Designing a minibinder against UPF0102 protein A3E39_00830

The target was the bacterial UPF0102 protein A3E39_00830.

Target sequence: MTQERRDLGARGEDLAADFFVKRGFRVIAKNWRCRAGEIDLVVLKGVDLRVIEVKTRKSLGAGYPEEAVTNRKLDHMEAVIVDFLEHHPGLPEDVHFDVLAIVIAPTGVPSFRYIPDIE

Starting binder sequence: MSAEERLEAYLERLRAFARTLLESGLVEGIELDFDPGAGIARLRARTASGDERTFPLRISAEERSSEVLRSVIRTRRAIRRWRRELAR

Structure prediction before any mutation:
């Protein structure tokens, strides 16, 4: 992974965290890792627990990044959130998997497309 | 924990899961049928329109295992997918 791609991904994750905080969520994890893989963002509002896959692109190619998540990726996300919940007792077990797609314009202005409850 | 206590915890976990499905509005009705010896339950979900579907729910009698958590998460997602199919 190049430094430029790492910088873009990190900015996207910060933008995503801000997106959910503004909507009343608390960020409870960023870049959680275990043997099964990694999840980008876990957010909570009351009993509403959401695992967010963050996809970020500059608008060099126009449009939003692909919003689809493969079944293999979903299986990995499930395994990771199970591990997360075992390390954080007391969290809700009704887990939602979402995508937040982010496009950063040449001006630096971000645009968001939020897809809740992906399969 | 005694065997009796484990069974009661297992049943409470099943009831709590069913309650969350009803409270979310994902389904209108639920019937649970379980085999504690096999660690498998059947969840028959019903919509307001009368559509019904049965989902196998693999829950160990052992509490709080990763298998139980994964099964609960997968079952809820399967029900959401079924509801989207019906809306089309």
């Amino acid at each position: 992974m190049t430094q430029e791609r790492r910088d873009l991904g990190a900015r996207g994750e910060d933008l995503a965290a801000d997106f959910f905080v503004k909507r009343g969520f608390r960020v409870i994890a960023k870049n959680w890792r275990c043997r099964a893989g990694e999840i980008d963002l876990v957010v909570l509002k009351g009993v509403d627990l959401r695992v967010i896959e963050v996809k970020t692109r500059k608008s060099l190619g126009a449009g939003y990044p692909e919003e689809a998540v493969t079944n293999r990726k979903l299986d990995h996300m499930e395994a990771v959130i199970v591990d997360f919940l075992e390390h954080h007792p007391g969290l809700p077990e009704d887990v939602h998997f979402d995508v937040l797609a982010i496009v950063i314009a040449p001006t630096g202005v971000p645009s968001f497309r939020y897809i809740p409850d992906i399969e | 924990m005694s065997a009796e206590e484990r069974l009661e915890a297992y049943l409470e976990r099943l009831r709590a899961f069913a309650r969350t499905l009803l409270e979310s509005g994902l389904v209108e009705g639920i019937e649970l049928d379980f085999d504690p010896g096999a660690g498998i339950a059947r969840l028959r979900a019903r919509t307001a329109s009368g559509d019904e579907r049965t989902f196998p729910l693999r829950i160990s009698a052992e509490e709080r295992s990763s298998e139980v958590l994964r099964s609960v998460i997968r079952t809820r997602r399967a029900i959401r997918r079924w509801r989207r199919e019906l809306a089309r």

All structures and effects on binding described here were predicted by computer, not measured.

The first variant, V72->Q in the binder's second helix, was more likely to bind than the starting design, by the model. Valine had only grazed target E93, and glutamine did the same, while binder R77 and R81 lost their salt bridges to target E119. An amide may suit an acidic neighbor, but the contacts did not explain the gain. This variant became the current lead, the basis for further mutations and comparisons.

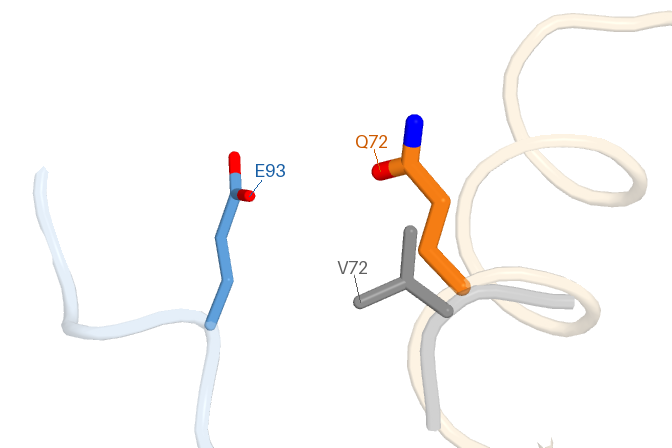
V72->Q beside target E93, with the old side chain in gray, the new one in orange and the target in blue. Dashes in these pictures mark polar contacts in a single prediction; the discussion ignores those that don't recur across predictions.

R74->L, in the same helix, lowered the predicted chance of binding. Arginine had formed salt bridges with target D75 and E78, whereas leucine merely rested against E78. Binder R70 picked up a bridge to D75, but this acidic patch apparently still favored a positive charge at position 74. Arginine stayed.

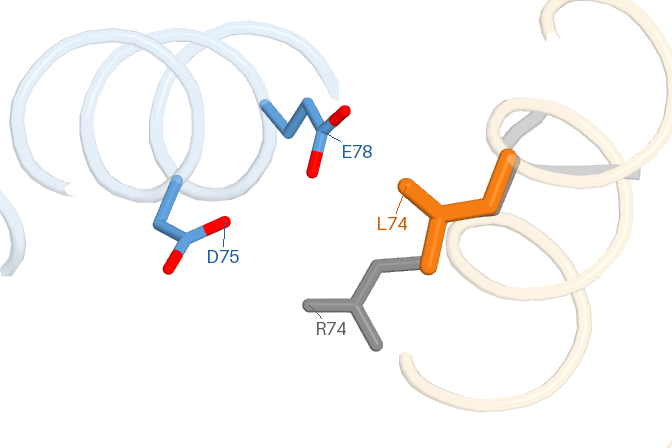
R74->L with target D75 and E78.

With S66->E, the model judged binding about as likely as before. A backbone hydrogen bond from the serine position to target E86 gave way to packing against target V82 and E86, with the new negative charge near target D83. Added contact and repulsion may have canceled out, and the mutation was not kept.

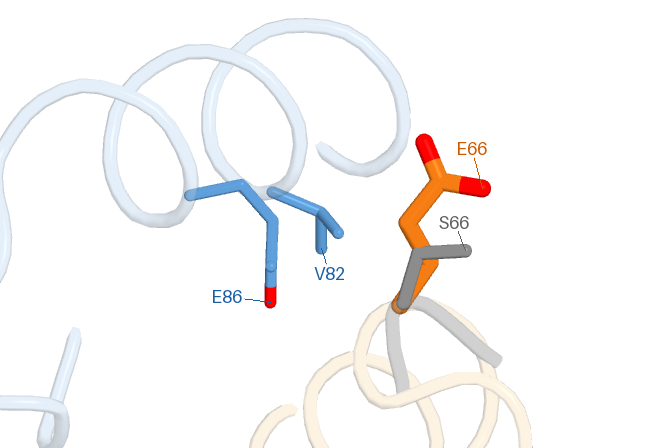
S66->E with target V82 and E86.

R76->G made the binder far more likely to bind, according to the model. This second-helix arginine had lain against target D94 and formed a salt bridge with it; glycine hardly reached that residue. Binder R70 also lost contacts with target D75 and V82. In the first helix, however, binder R13 and F17 settled against target E93, with R13 forming a salt bridge. Removing a long side chain plausibly let that helix approach the target loop, which could outweigh both the lost charge pair and glycine's usual cost to helix stability. The variant became the current lead.

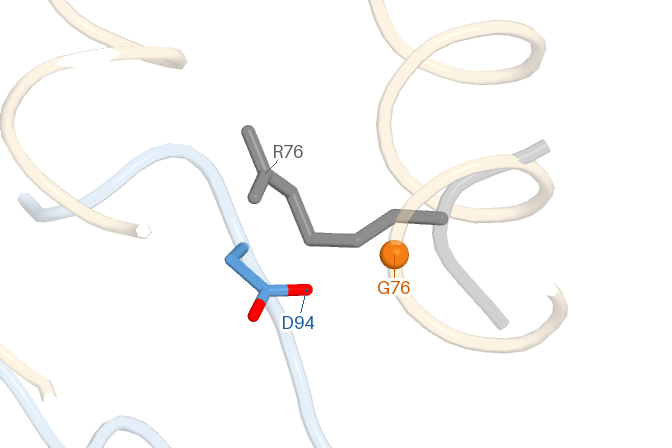
R76->G with target D94.

Predicted binding became more likely again with T20->V, in the first helix. Threonine had made only glancing contact with target V47, P92, E93 and D94, while valine sat against P92. Replacing a hydroxyl with a methyl group preserves size and shape, and probably gave the proline ring a better nonpolar partner. The mutation joined the current lead.

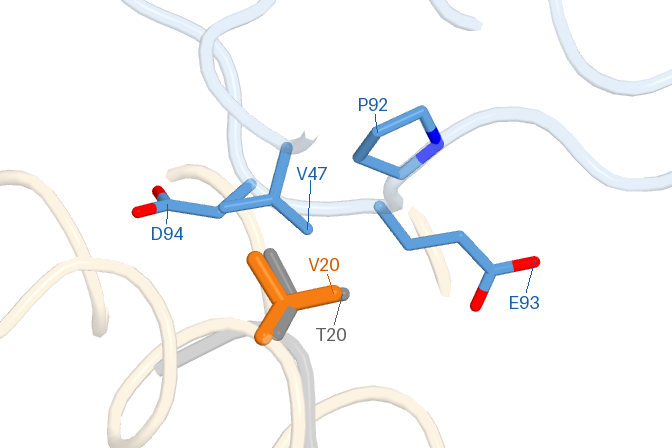
T20->V with target V47, P92, E93 and D94.

L32->V left the modelled likelihood of binding essentially unchanged. Neither side chain at this position in the binder's first strand made steady contact with the target, and leucine was retained.

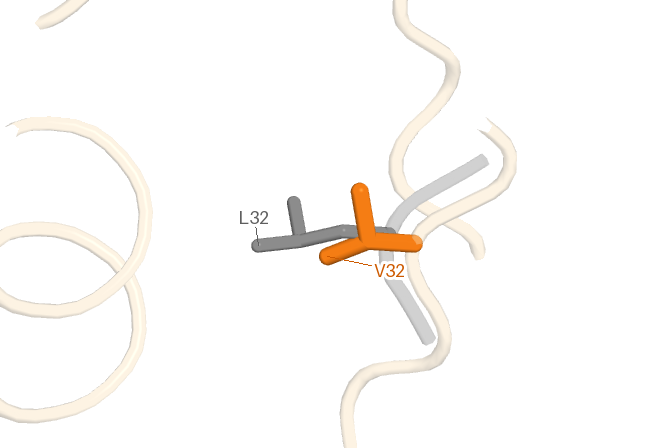
L32->V, with no target residue close enough to be drawn.

S66->E was tried again, now alongside G76 and V20, and the model found it less likely to bind. Glutamate touched target V82 but lost the backbone hydrogen bond to target E86. Binder S65 and L69 gained contacts with E86, while binder F17 and L21 came away from target E93 and D94. The cost may therefore have arisen at the first helix, away from the mutation. The current lead stood.

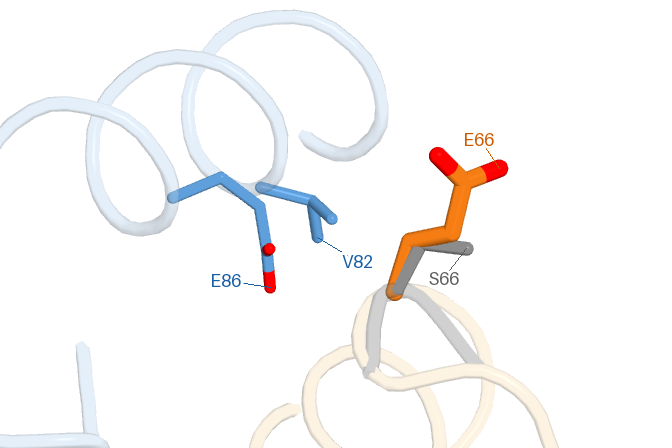
S66->E with target V82 and E86.

For R44->V, the predicted chance of binding stayed about level. This second-strand position had no lasting target contact as either arginine or valine, and the mutation was set aside.

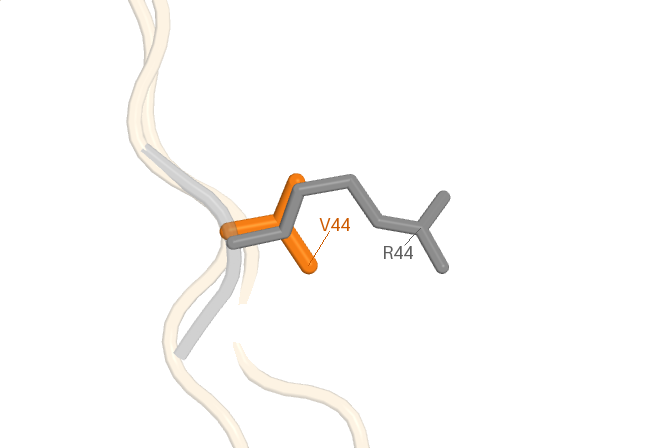
R44->V, with no target residue close enough to be drawn.

R77->T was far less likely to bind, by the model. In the current lead this second-helix arginine lay against target F97, hydrogen bonded to the backbone of target I118 and formed a salt bridge with target E119. Threonine only touched E119, and binder F17, V20 and L21 lost their hold on the target loop from P92 to D94. A new bridge from binder R80 to E119 did not compensate. Arginine's reach and charged tip both seemed to matter, so it stayed.

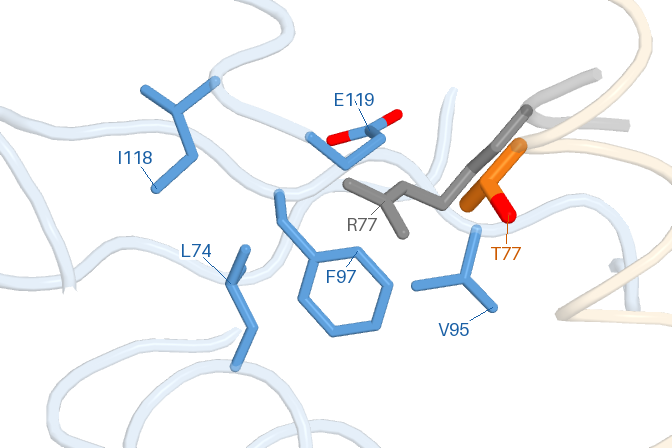
R77->T with target L74, V95, F97, I118 and E119.

The triple mutation V20->L/Q72->L/R84->V reduced the modelled likelihood of binding. Leucine at 20 spread beyond target P92 onto V47 and D94, while binder E23 lost its contact with target V47. Leucine at 72 could not keep the hydrogen bond that glutamine by then made to target E93. Valine at 84, late in the second helix, gave up a salt bridge with target E119. The lost polar contacts may have outweighed the wider packing, but no single mutation could be blamed, and none was kept.

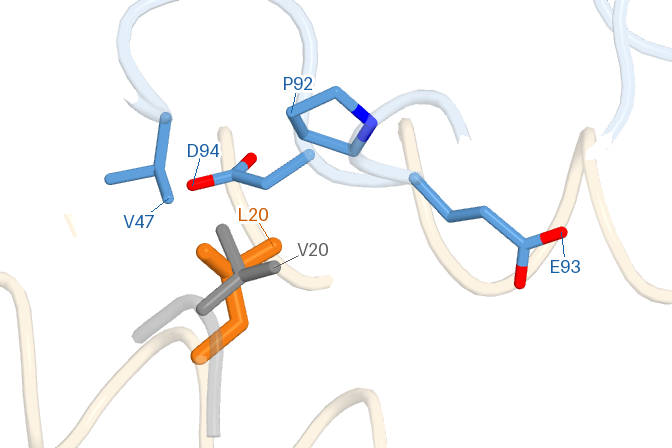
V20->L with target V47, P92, E93 and D94.

S66->E/E67->D/A87->R, all in the second helix, came out about as likely to bind as the current lead in the model. E66 traded the backbone hydrogen bond for packing against target V82 and E86, close to the like charge of E86, and binder S65 and L69 gained contacts with that residue. Positions 67 and 87 made no steady target contact before or after. The set was not carried forward.

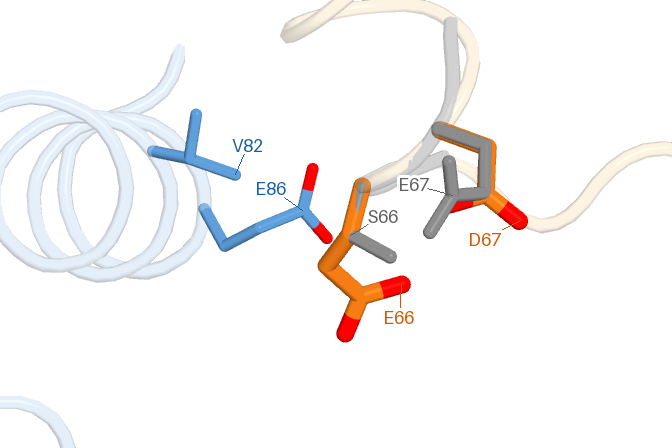
S66->E/E67->D with target V82 and E86.

Nor did S65->Q appreciably shift the predicted chance of binding. The longer side chain rested against target E86, which serine had only brushed, but extra contact at this end of the second helix seemed to count for little. Serine remained.

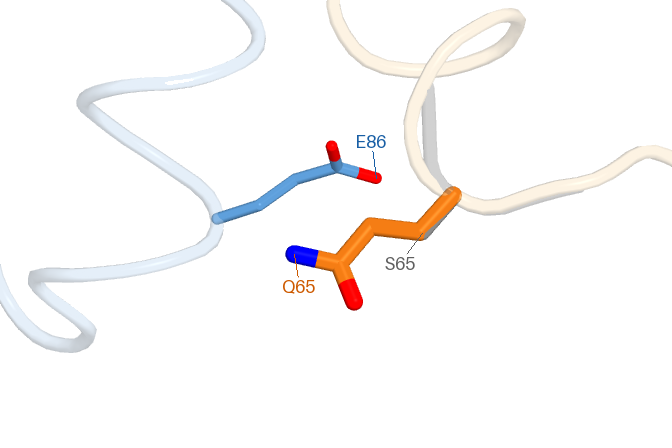
S65->Q with target E86.

R80->A made binding far less likely in the model. The second-helix arginine had formed salt bridges with target D94 and D117, hydrogen bonded to the backbone of target V95 and lain against target H96. With alanine, the model could not place the binder reliably, so no new contacts could be described. This suggested that R80 anchored the interface, and it was retained.

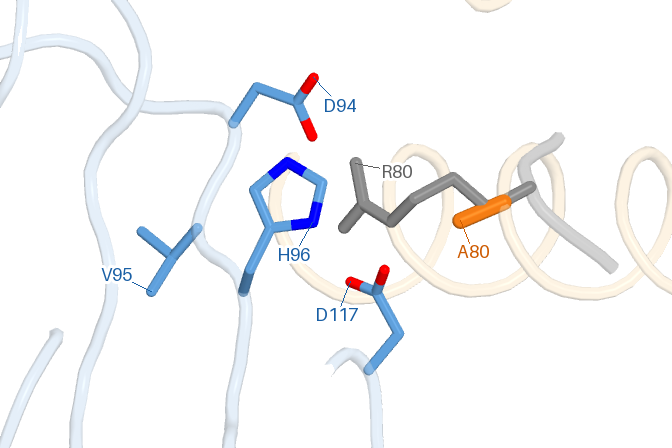
R80->A with target D94, V95, H96 and D117.

With R80->H, the modelled chance of binding also fell a long way. Histidine touched and hydrogen bonded to target D94 and H96, but the salt bridges and the bond to target V95 were gone. Binder V20, L21 and E23 lost their target contacts too, although binder L69 and Q72 gained some. Shorter and mostly neutral, histidine probably could not span the two aspartates as arginine had. The current lead was unchanged.

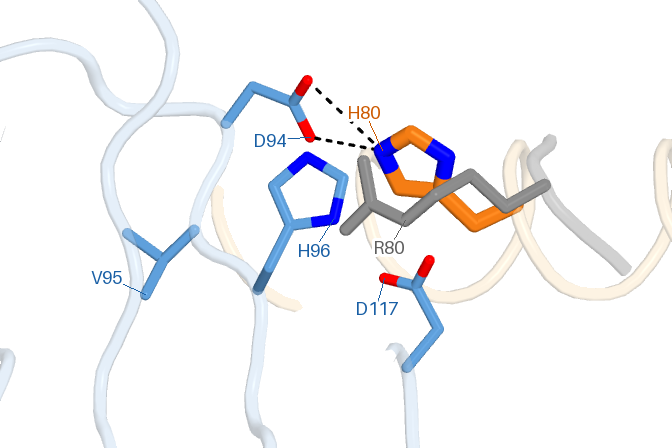
R80->H with target D94, V95, H96 and D117.

Y10->N/R53->A/R84->Y was more likely to bind, as the model saw it. Position 10 in the first helix and position 53 in the third strand had no steady target contact in either form. Tyrosine at 84 lost arginine's salt bridge to target E119 and found no stable partner, while binder S65 gained a hydrogen bond to target E86. These contacts did not clearly explain the improvement, and no one mutation could take the credit. All three entered the current lead.

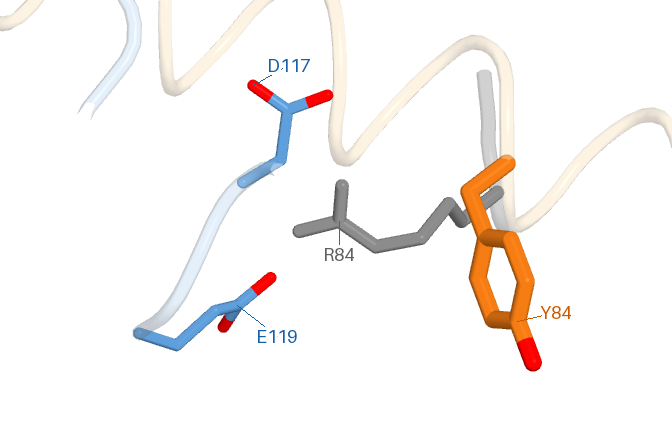
R84->Y with target D117 and E119.

On this new background, S66->E was predicted to be far less likely to bind. Glutamate kept the backbone hydrogen bond to target E86 and touched target V82, but its charge sat close to that of E86. Binder L69 gained contact with E86, and binder R81 a salt bridge to target E119, yet binder F17 left target E93 and binder V20 left target V47 and P92. As in the earlier unfavorable S66->E variant, loosening of the first helix may have been the cost. Serine stayed.

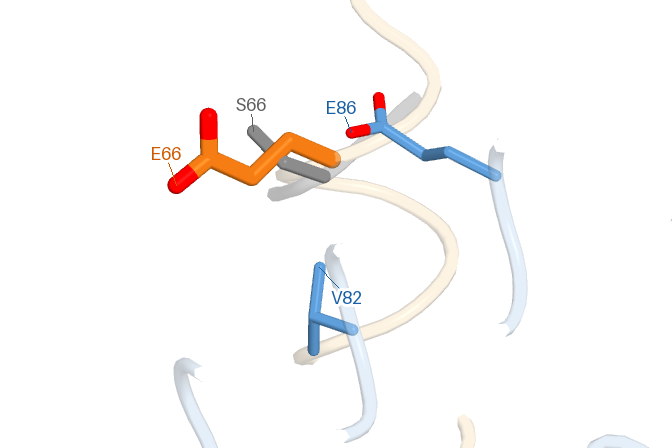
S66->E with target V82 and E86.

R44->V/S66->E/Y84->R likewise left the binder far less likely to bind, by the model. Position 44 remained out of contact. E66 again kept its backbone bond, touched target V82 and lay near the like charge of target E86. Arginine at 84 restored the salt bridge to target E119, and binder R64 gained one to target E93, but F17 and V20 lost the same contacts as before. Since S66->E alone had caused a large drop, it was the likeliest cause here. The set was dropped.

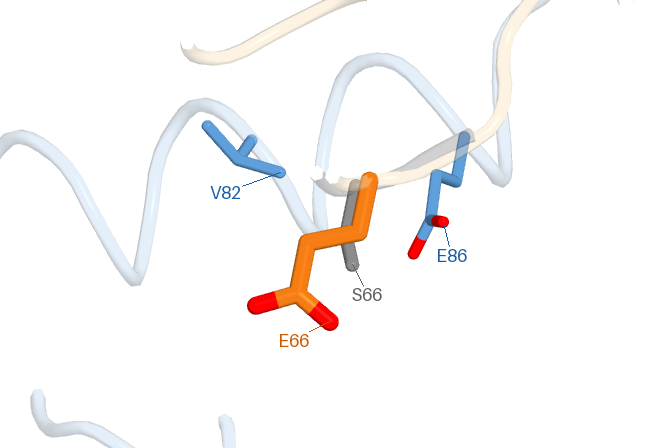
S66->E with target V82 and E86.

The best design overall was thus the current lead carrying Y10->N/T20->V/R53->A/V72->Q/R76->G/R84->Y. The model gave it a confident interface and judged it far more likely to bind than the starting design.

Final binder sequence: MSAEERLEANLERLRAFARVLLESGLVEGIELDFDPGAGIARLRARTASGDEATFPLRISAEERSSEVLRSQIRTGRAIRRWRYELAR

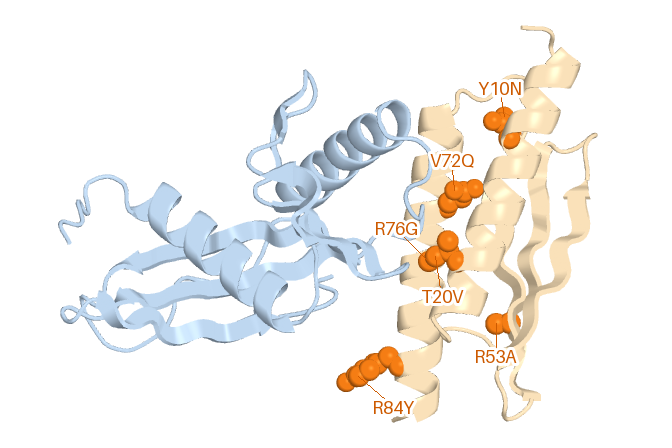
The final complex, with the target in pale blue, the binder in pale orange and side chains that differ from the start as orange spheres.

For this target, the predictions favored long, positive side chains on the binder's second helix: R80 between target D94 and D117, R77 against target F97 and the I118 backbone, and R74 beside target E78, where binder R70 also formed a salt bridge. Nonpolar L69 and I73, which were never mutated, covered target V82, L85, V95 and F97. Around the target loop from P92 to D94, the model favored glutamine at 72, valine at 20 and glycine at 76, the last apparently leaving room for first-helix residues such as R13, F17 and L21.

The predictions argued against replacing the arginines at 74, 77 or 80 with shorter, neutral residues, and against glutamate at 66, which ranged from neutral to very costly near the target's acidic D83 and E86. Salt bridges were not all equally valuable, since those from positions 76 and 84 disappeared in variants that improved. Losing first-helix contact, by contrast, repeatedly accompanied a lower predicted chance of binding.